The binder covers a largely hydrophobic surface where several strands and two helices meet on a bacterial GIY-YIG domain-containing protein. It is a nanobody of 115 residues, and both chains are numbered sequentially, without an antibody numbering scheme. All structures here are computed, as is every judgment that a swap strengthens, weakens or preserves binding.

Target sequence: MSGEEGYYIYILSCSDGTLYTGSTNNLLARLEKHNQGEGARYTRGRRPVTLVYSEFAASKSDALKRERQIKKMTRAAKLALIK

Starting nanobody: QVQLQESGGGLVQAGGSLRLSCAVSGIIFSKAIMYWYRQAPGKQRELVAIINGGGNQMYADSAKGRFTISRDNTKNTVYLQMDNLKPEDTAVYYCNAVYGLPQYWGQGTQVTVSS

The predicted pose of the binder on its target:
């Protein structure tokens, strides 16, 4: 079944200690792509990356909106969200 | 101190089933993202399944339809039910918890599937 299980907004902890935010409809596959160096330019040089936060959204639109909100947060705010 | 202790591994015939458990102490378990990884001899460790604090389950393609991750927050335990096992599922299976930023790892449990 190709059924939409919705979308995930996620935060990765990178090897240099920085945080990367993204969204996807297949979180496990996306995490694998990041660690293979095929995920994003930012994470390619900062592997391995670890999933430290995820949150479900019922639609792509909600996920993209939430991703933008999280990307604007300070590191301290992201850490509070992760906790 | 944080402890993760896997159990339930062993030798099983192809087509059989095993249920892995990972008991967790030292964190607020309901807030942790729980993972199962596996590592076969000569291969890189690969992610098998994830269950987040809200109970959302995510699977690698190799596990879909055969494996089920679940959690029992009253027992601070995550499970991996493995059905229709194949020889290529032979590996050491590791439980991993992410709680805040730190990661915590169990010692692993061996699963061997004979043909």
């Amino acid at each position: 079944m190709s059924g939409e299980e919705g979308y995930y907004i996620y935060i990765l902890s990178c090897s240099d200690g920085t945080l990367y935010t993204g969204s996807t409809n297949n979180l496990l596959a996306r995490l694998e792509k990041h660690n293979q160096g095929e995920g994003a330019r930012y994470t390619r040089g900062r592997r391995p990356v670890t999933l430290v936060y995820s949150e479900f959204a019922a639609s792509k639109s909600d996920a993209l909106k939430r991703e933008r909100q999280i990307k604007k947060m300070t590191r301290a705010a992201k850490l509070a969200l992760i906790k | 101190q944080v402890q993760l202790q896997e159990s339930g591994g062993g030798l099983v015939q192809a087509g059989g089933s095993l249920r892995l458990s990972c008991a967790v102490s030292g964190i607020i378990f309901s807030k942790a993202i729980m993972y199962w990884y596996r590592q076969a001899p000569g291969k890189q460790r690969e992610l098998v399944a994830i269950i987040n604090g809200g109970g959302n389950q995510m699977y690698a393609d190799s596990a879909k339809g055969r494996f089920t991750i679940s959690r029992d927050n009253t027992k601070n335990t995550v499970y991996l039910q493995m059905d229709n096992l194949k020889p290529e599922d032979t590996a050491v299976y590791y439980c991993n918890a992410v709680y805040g930023l730190p990661q915590y790892w169990g010692q692993g449990t061996q699963v061997t599937v004979s043909s």

At the start, the binder's Ile33, Tyr35, Val98, Leu101 and Gln103 cover the target's strand from Thr50 to Tyr53. Binder Leu47 and CDR2 lie over target Tyr8, Leu27, Leu28 and Ser54. Each trial makes one swap in the template, the best design so far.

## Trial 1: Gly100Tyr

Gly100, in the binder's CDR3, only grazes target Val52 and Ile82. Predicted binding improves with Gly100Tyr, which enters the template.

The tyrosine lies against target Leu79, Ile82 and Lys83, and binder Val98 gains contact with target Thr50. The ring probably covers nonpolar surface that glycine leaves exposed.

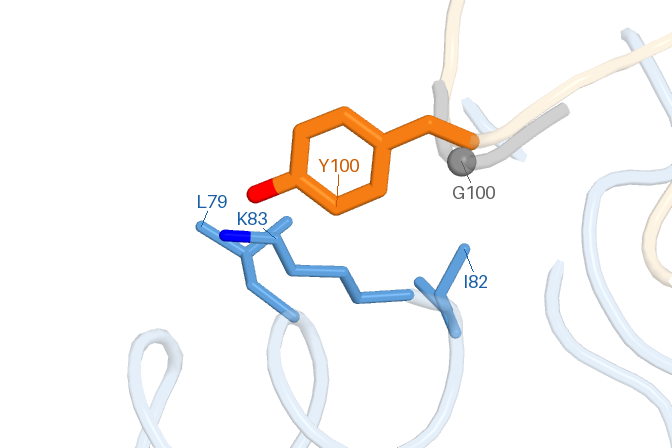
Gly100Tyr beside target Leu79, Ile82 and Lys83, with the old side chain gray, the new one orange and target residues blue. In every panel, a dashed line is a polar contact in that particular model; the text goes by what most predictions agree on, which may be fewer bonds.

## Trial 2: Tyr100Arg

Binder Tyr100 now rests on target Leu79, Ile82 and Lys83. Compared with the template, the binder carrying Tyr100Arg shows a large loss of predicted affinity, so tyrosine stays.

The complex cannot be modelled with confidence. A flexible, positive side chain is plausibly a poor match for two aliphatic residues and a lysine.

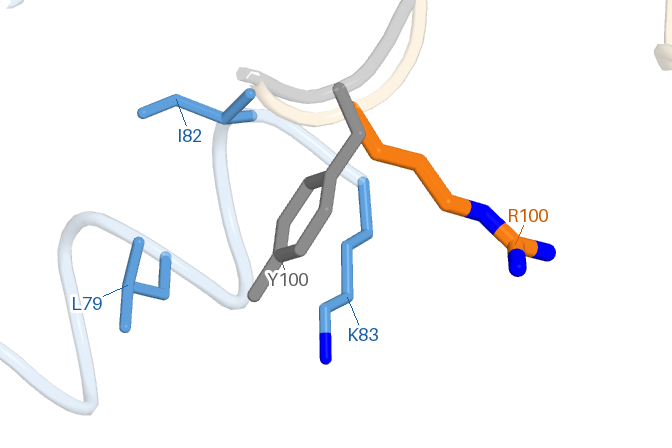
Tyr100Arg with target Leu79, Ile82 and Lys83.

## Trial 3: Lys31Ile

Lys31, in CDR1, makes only glancing contact with target Lys83. For Lys31Ile, computed affinity is far lower than the template's, and the swap is dropped.

No reliable binding arrangement emerges. The lysine's slight contact does not explain so large an effect.

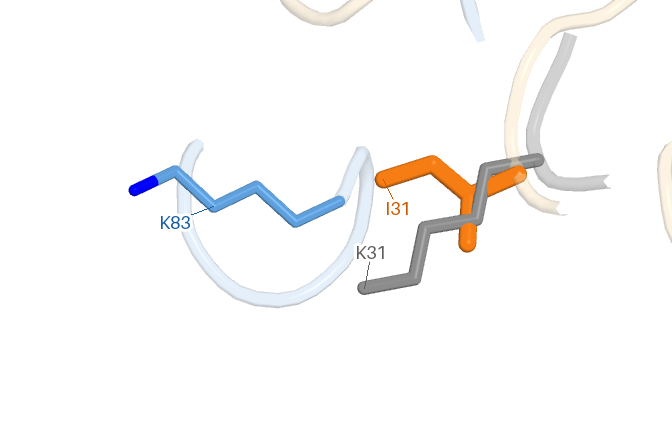
Lys31Ile near target Lys83.

## Trial 4: Gln57His

Gln57, in CDR2, brushes target Tyr8. Predicted binding weakens greatly with Gln57His, and the template stands.

The histidine finds no lasting partner, and other contacts disappear: binder Ile33 with target Tyr53, binder Asn56 with target Tyr8, and binder Tyr100 with target Ile82. Losses across all three CDRs suggest that the whole nanobody sits differently.

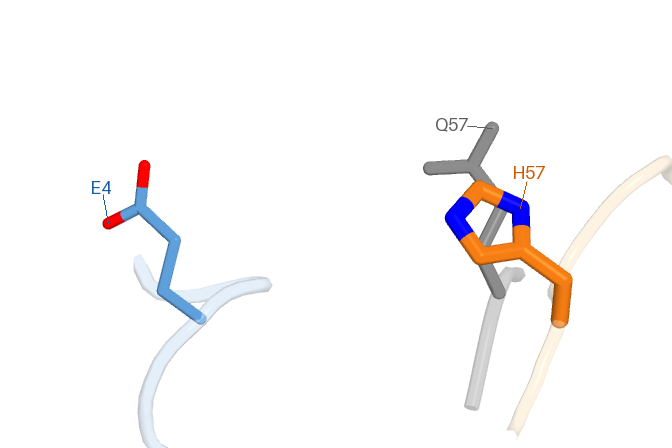
Gln57His near target Glu4.

## Trial 5: Leu101Val

Leu101, in CDR3, nestles against target Val52 and Leu79. The binder carrying Leu101Val shows a steep fall in predicted affinity, so leucine is retained.

The model gives no trustworthy placement for this variant. Valine is also hydrophobic, but it is shorter and branches nearer the backbone, so it may fail to bridge strand and helix.

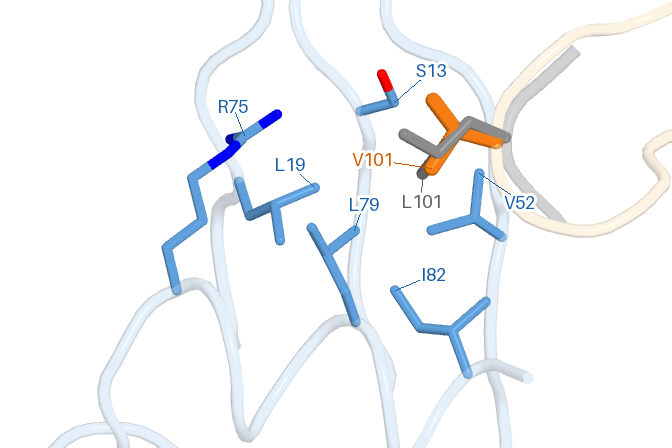
Leu101Val among target Ser13, Leu19, Val52, Arg75, Leu79 and Ile82.

## Trial 6: Met58His

Met58, in CDR2, lies against target Tyr8 and Leu27. For Met58His, computed affinity is higher than the template's, and the swap is carried forward.

Histidine keeps the same partners, so the contacts alone do not explain the gain. Its flat, partly polar ring may fit better beside the target's tyrosine.

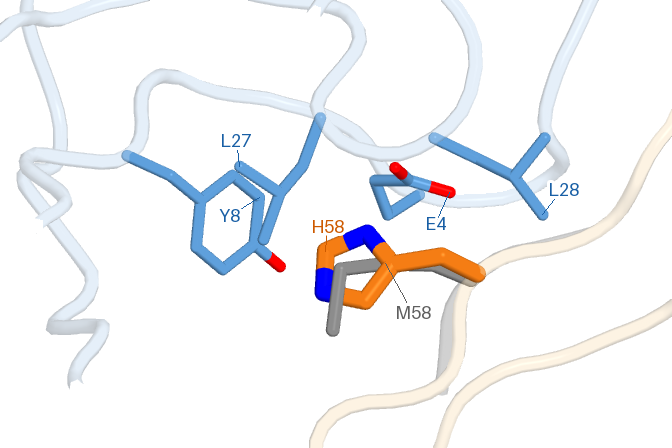
Met58His with target Glu4, Tyr8, Leu27 and Leu28.

## Trial 7: Lys31Asp

Binder Lys31 still just reaches target Lys83. Predicted binding is much weakened by Lys31Asp, which is set aside.

An acid near a target lysine might seem attractive, yet no confident complex results. Since isoleucine also fares badly, this position may need length or positive charge for reasons that its contacts do not reveal.

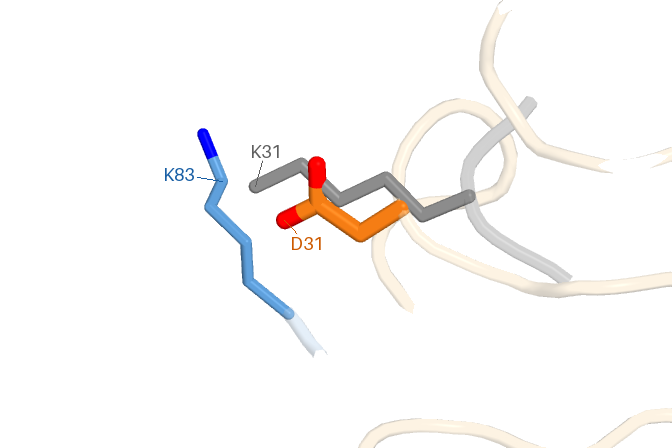
Lys31Asp near target Lys83.

## Trial 8: Tyr59Thr

Tyr59, in CDR2, lightly touches target Glu4 and Leu28. Against the template, Tyr59Thr brings a loss of predicted affinity and is not kept.

Threonine retains only the faint contact with Leu28. The larger ring may help through its reach toward Glu4, or by supporting the binder's own structure.

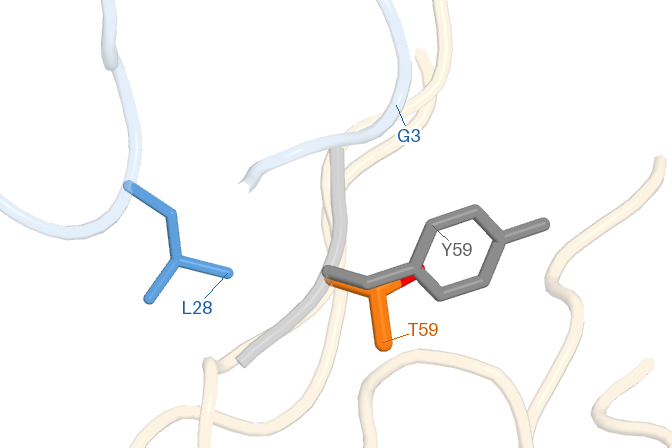
Tyr59Thr near target Gly3 and Leu28.

## Trial 9: Gly53Arg

Gly53, in CDR2, has no consistent contact with the target. Computed affinity is higher for Gly53Arg, which joins the template.

Arginine forms a hydrogen bond to the backbone of target Ile82, at the end of the last helix. Carbonyl oxygens are often exposed at a helix's C-terminal end, so a long, positive hydrogen-bond donor probably suits this spot.

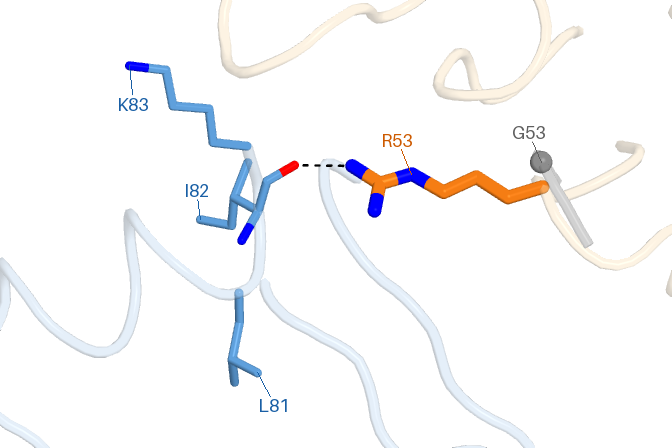
Gly53Arg with target Leu81, Ile82 and Lys83.

## Trial 10: Gln57Glu

In the current template, binder Gln57 skims target Glu4. Predicted binding is essentially unchanged by Gln57Glu, and glutamine remains.

The glutamate's backbone forms a hydrogen bond with the backbone of target Gly3, with no evident net benefit. Glutamate has nearly the shape of glutamine, which may be why it is tolerated where histidine is not.

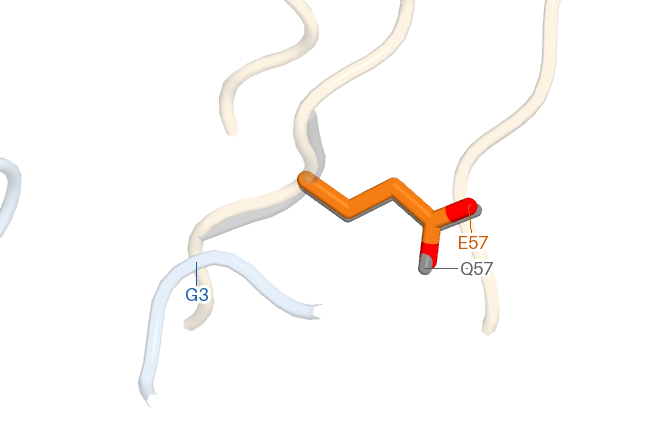
Gln57Glu beside target Gly3.

## Trial 11: His58Leu

In this template, binder His58 hydrogen-bonds to target Glu4 and also contacts Tyr8, Leu27 and Leu28. The binder carrying His58Leu shows a large drop in predicted affinity, so histidine stays.

Leucine keeps only the two target leucines. Binder Ile33 also loses target Tyr53, and binder Ile50 loses target Leu51. Methionine and histidine both reach Tyr8, and the better of them adds polarity, so hydrophobicity alone appears insufficient here.

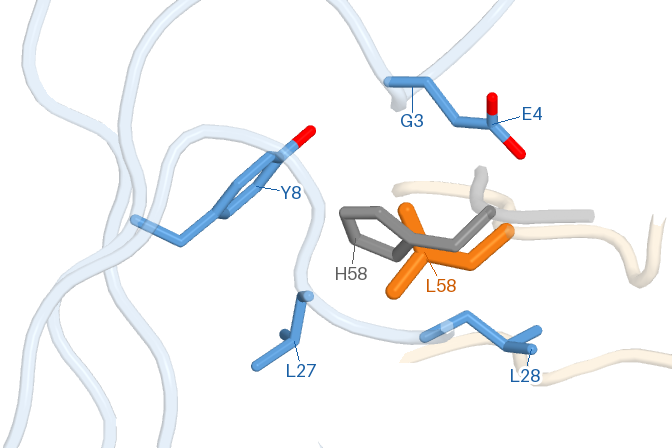
His58Leu with target Gly3, Glu4, Tyr8, Leu27 and Leu28.

## Trial 12: Tyr100His

Binder Tyr100 continues to span target Leu79, Ile82 and Lys83. For Tyr100His, computed affinity is far below the template's, and the swap is discarded.

Histidine holds on to Lys83 but loses both aliphatic partners. Alongside the glycine and arginine results, this suggests a need for a large ring with a broad nonpolar face.

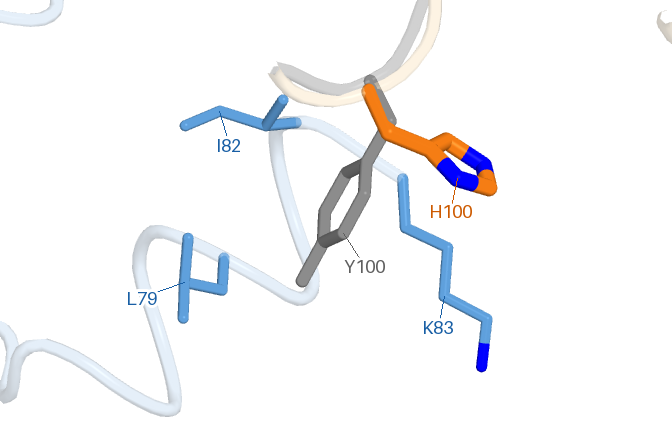
Tyr100His with target Leu79, Ile82 and Lys83.

## Trial 13: Asn52Asp

Asn52, in CDR2, forms a hydrogen bond with target Ser54. Predicted binding improves with Asn52Asp, which becomes part of the template.

The bond to Ser54 persists, and no new partner appears. A charged carboxylate may accept that hydrogen bond more strongly than an amide of the same size.

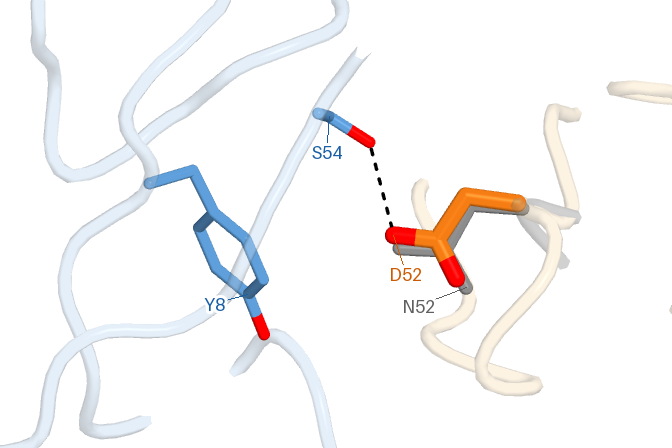
Asn52Asp with target Tyr8 and Ser54.

## Trial 14: Gly55Asn

Gly55, in CDR2, has only a fleeting contact with target Ser2. The binder carrying Gly55Asn shows no real change in predicted affinity, and the template keeps glycine.

Asparagine makes no stable contact with the target. It often substitutes well for glycine in turns, and here it probably faces solvent.

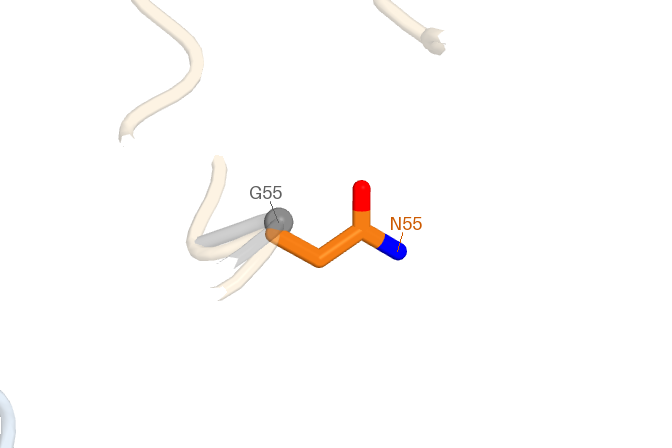
Gly55Asn, with no target residue close enough to be drawn.

## Trial 15: Asp52Leu

Binder Asp52 supplies the hydrogen bond to target Ser54. For Asp52Leu, computed affinity is lower than the template's, so aspartate is retained.

Leucine touches target Tyr8, Leu27 and Ser54 but cannot make the side-chain hydrogen bond, and binder Ile50 loses contact with target Leu51. The added nonpolar contact apparently fails to repay those losses.

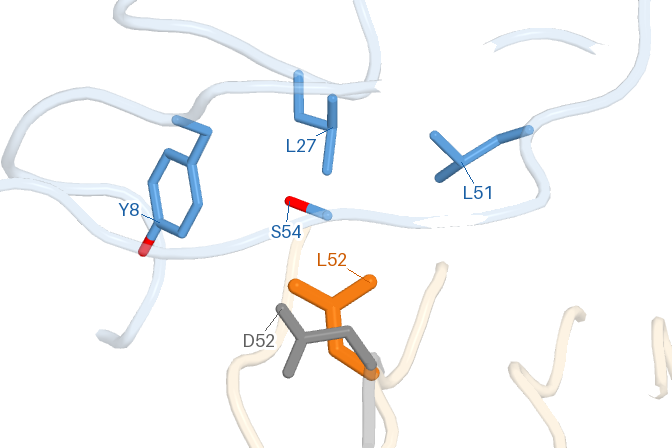
Asp52Leu with target Tyr8, Leu27, Leu51 and Ser54.

## Trial 16: Ile33Val

Ile33, in CDR1, sits against target Leu51, Val52 and Tyr53. Predicted binding weakens with Ile33Val, and isoleucine stays.

Valine, one carbon smaller, only grazes Leu51 and Val52 and no longer reaches Tyr53. That carbon probably lets isoleucine fit snugly against the strand.

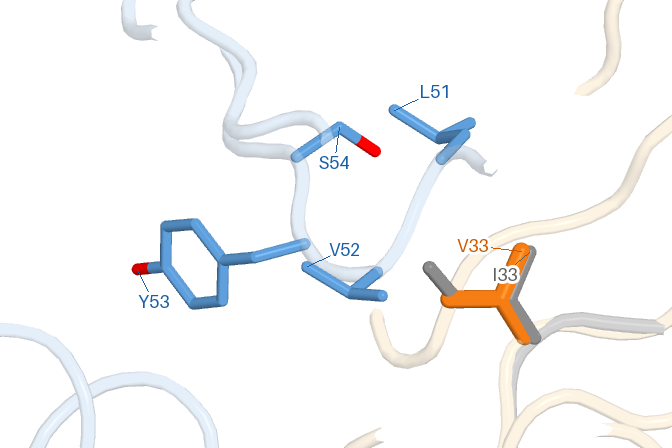
Ile33Val with target Leu51, Val52, Tyr53 and Ser54.

## Trial 17: Lys31Arg

Binder Lys31 remains at the rim, in marginal contact with target Lys83. Relative to the template, Lys31Arg shows about the same predicted affinity and is not adopted.

Arginine has no steady target partner, yet it is tolerated where isoleucine and aspartate are not. A long, positive side chain may matter here indirectly, perhaps through loop shape or overall charge.

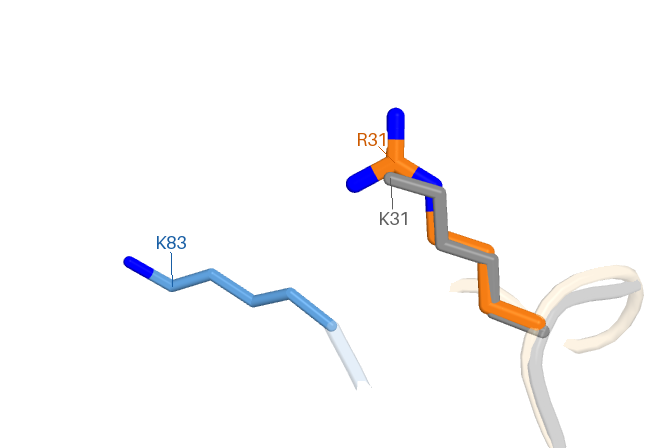
Lys31Arg near target Lys83.

## The resulting design

The best design overall is Asn52Asp+Gly53Arg+Met58His+Gly100Tyr. It is predicted to bind far better than the starting nanobody, and its interface is modelled with confidence.

Final nanobody: QVQLQESGGGLVQAGGSLRLSCAVSGIIFSKAIMYWYRQAPGKQRELVAIIDRGGNQHYADSAKGRFTISRDNTKNTVYLQMDNLKPEDTAVYYCNAVYYLPQYWGQGTQVTVSS

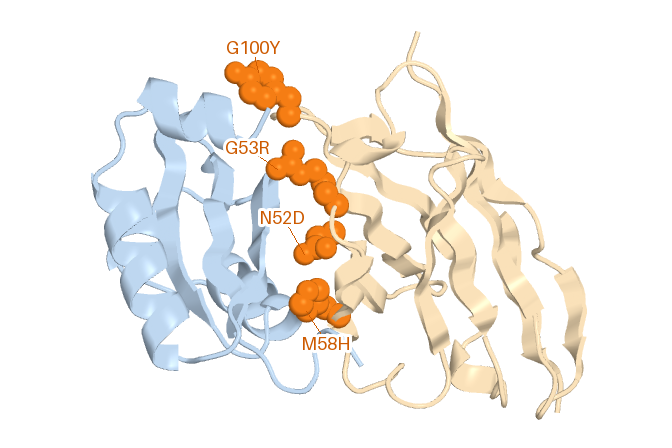
The final complex, with the target pale blue, the binder pale orange and the side chains that differ from the start as orange spheres.

## What the target wants from a binder

The predictions favor close hydrophobic cover of the target's central strand and last helix. Binder Ile33 serves target Leu51 to Tyr53, Leu101 bridges target Val52, Leu79 and Ile82, and Tyr100 covers target Leu79, Ile82 and Lys83. Binder Tyr35, Leu47, Ile50, Asn56, Val98 and Gln103 also contribute contacts, although no trial varies them.

Around this core, the predictions favor well-placed polar groups in CDR2. Asp52 hydrogen-bonds to target Ser54, and Arg53 reaches the backbone of target Leu81 and Ile82 in the final model. His58 lies against target Tyr8 and Leu27; its hydrogen bond to Glu4 does not appear in every model.

On the binder, the predictions argue against shortening Ile33 or Leu101 to valine, replacing Tyr100 with arginine or histidine, and placing leucine at 52 or 58. Even lightly engaged positions have preferences: lysine or arginine over isoleucine or aspartate at 31, glutamine or glutamate over histidine at 57, and tyrosine over threonine at 59.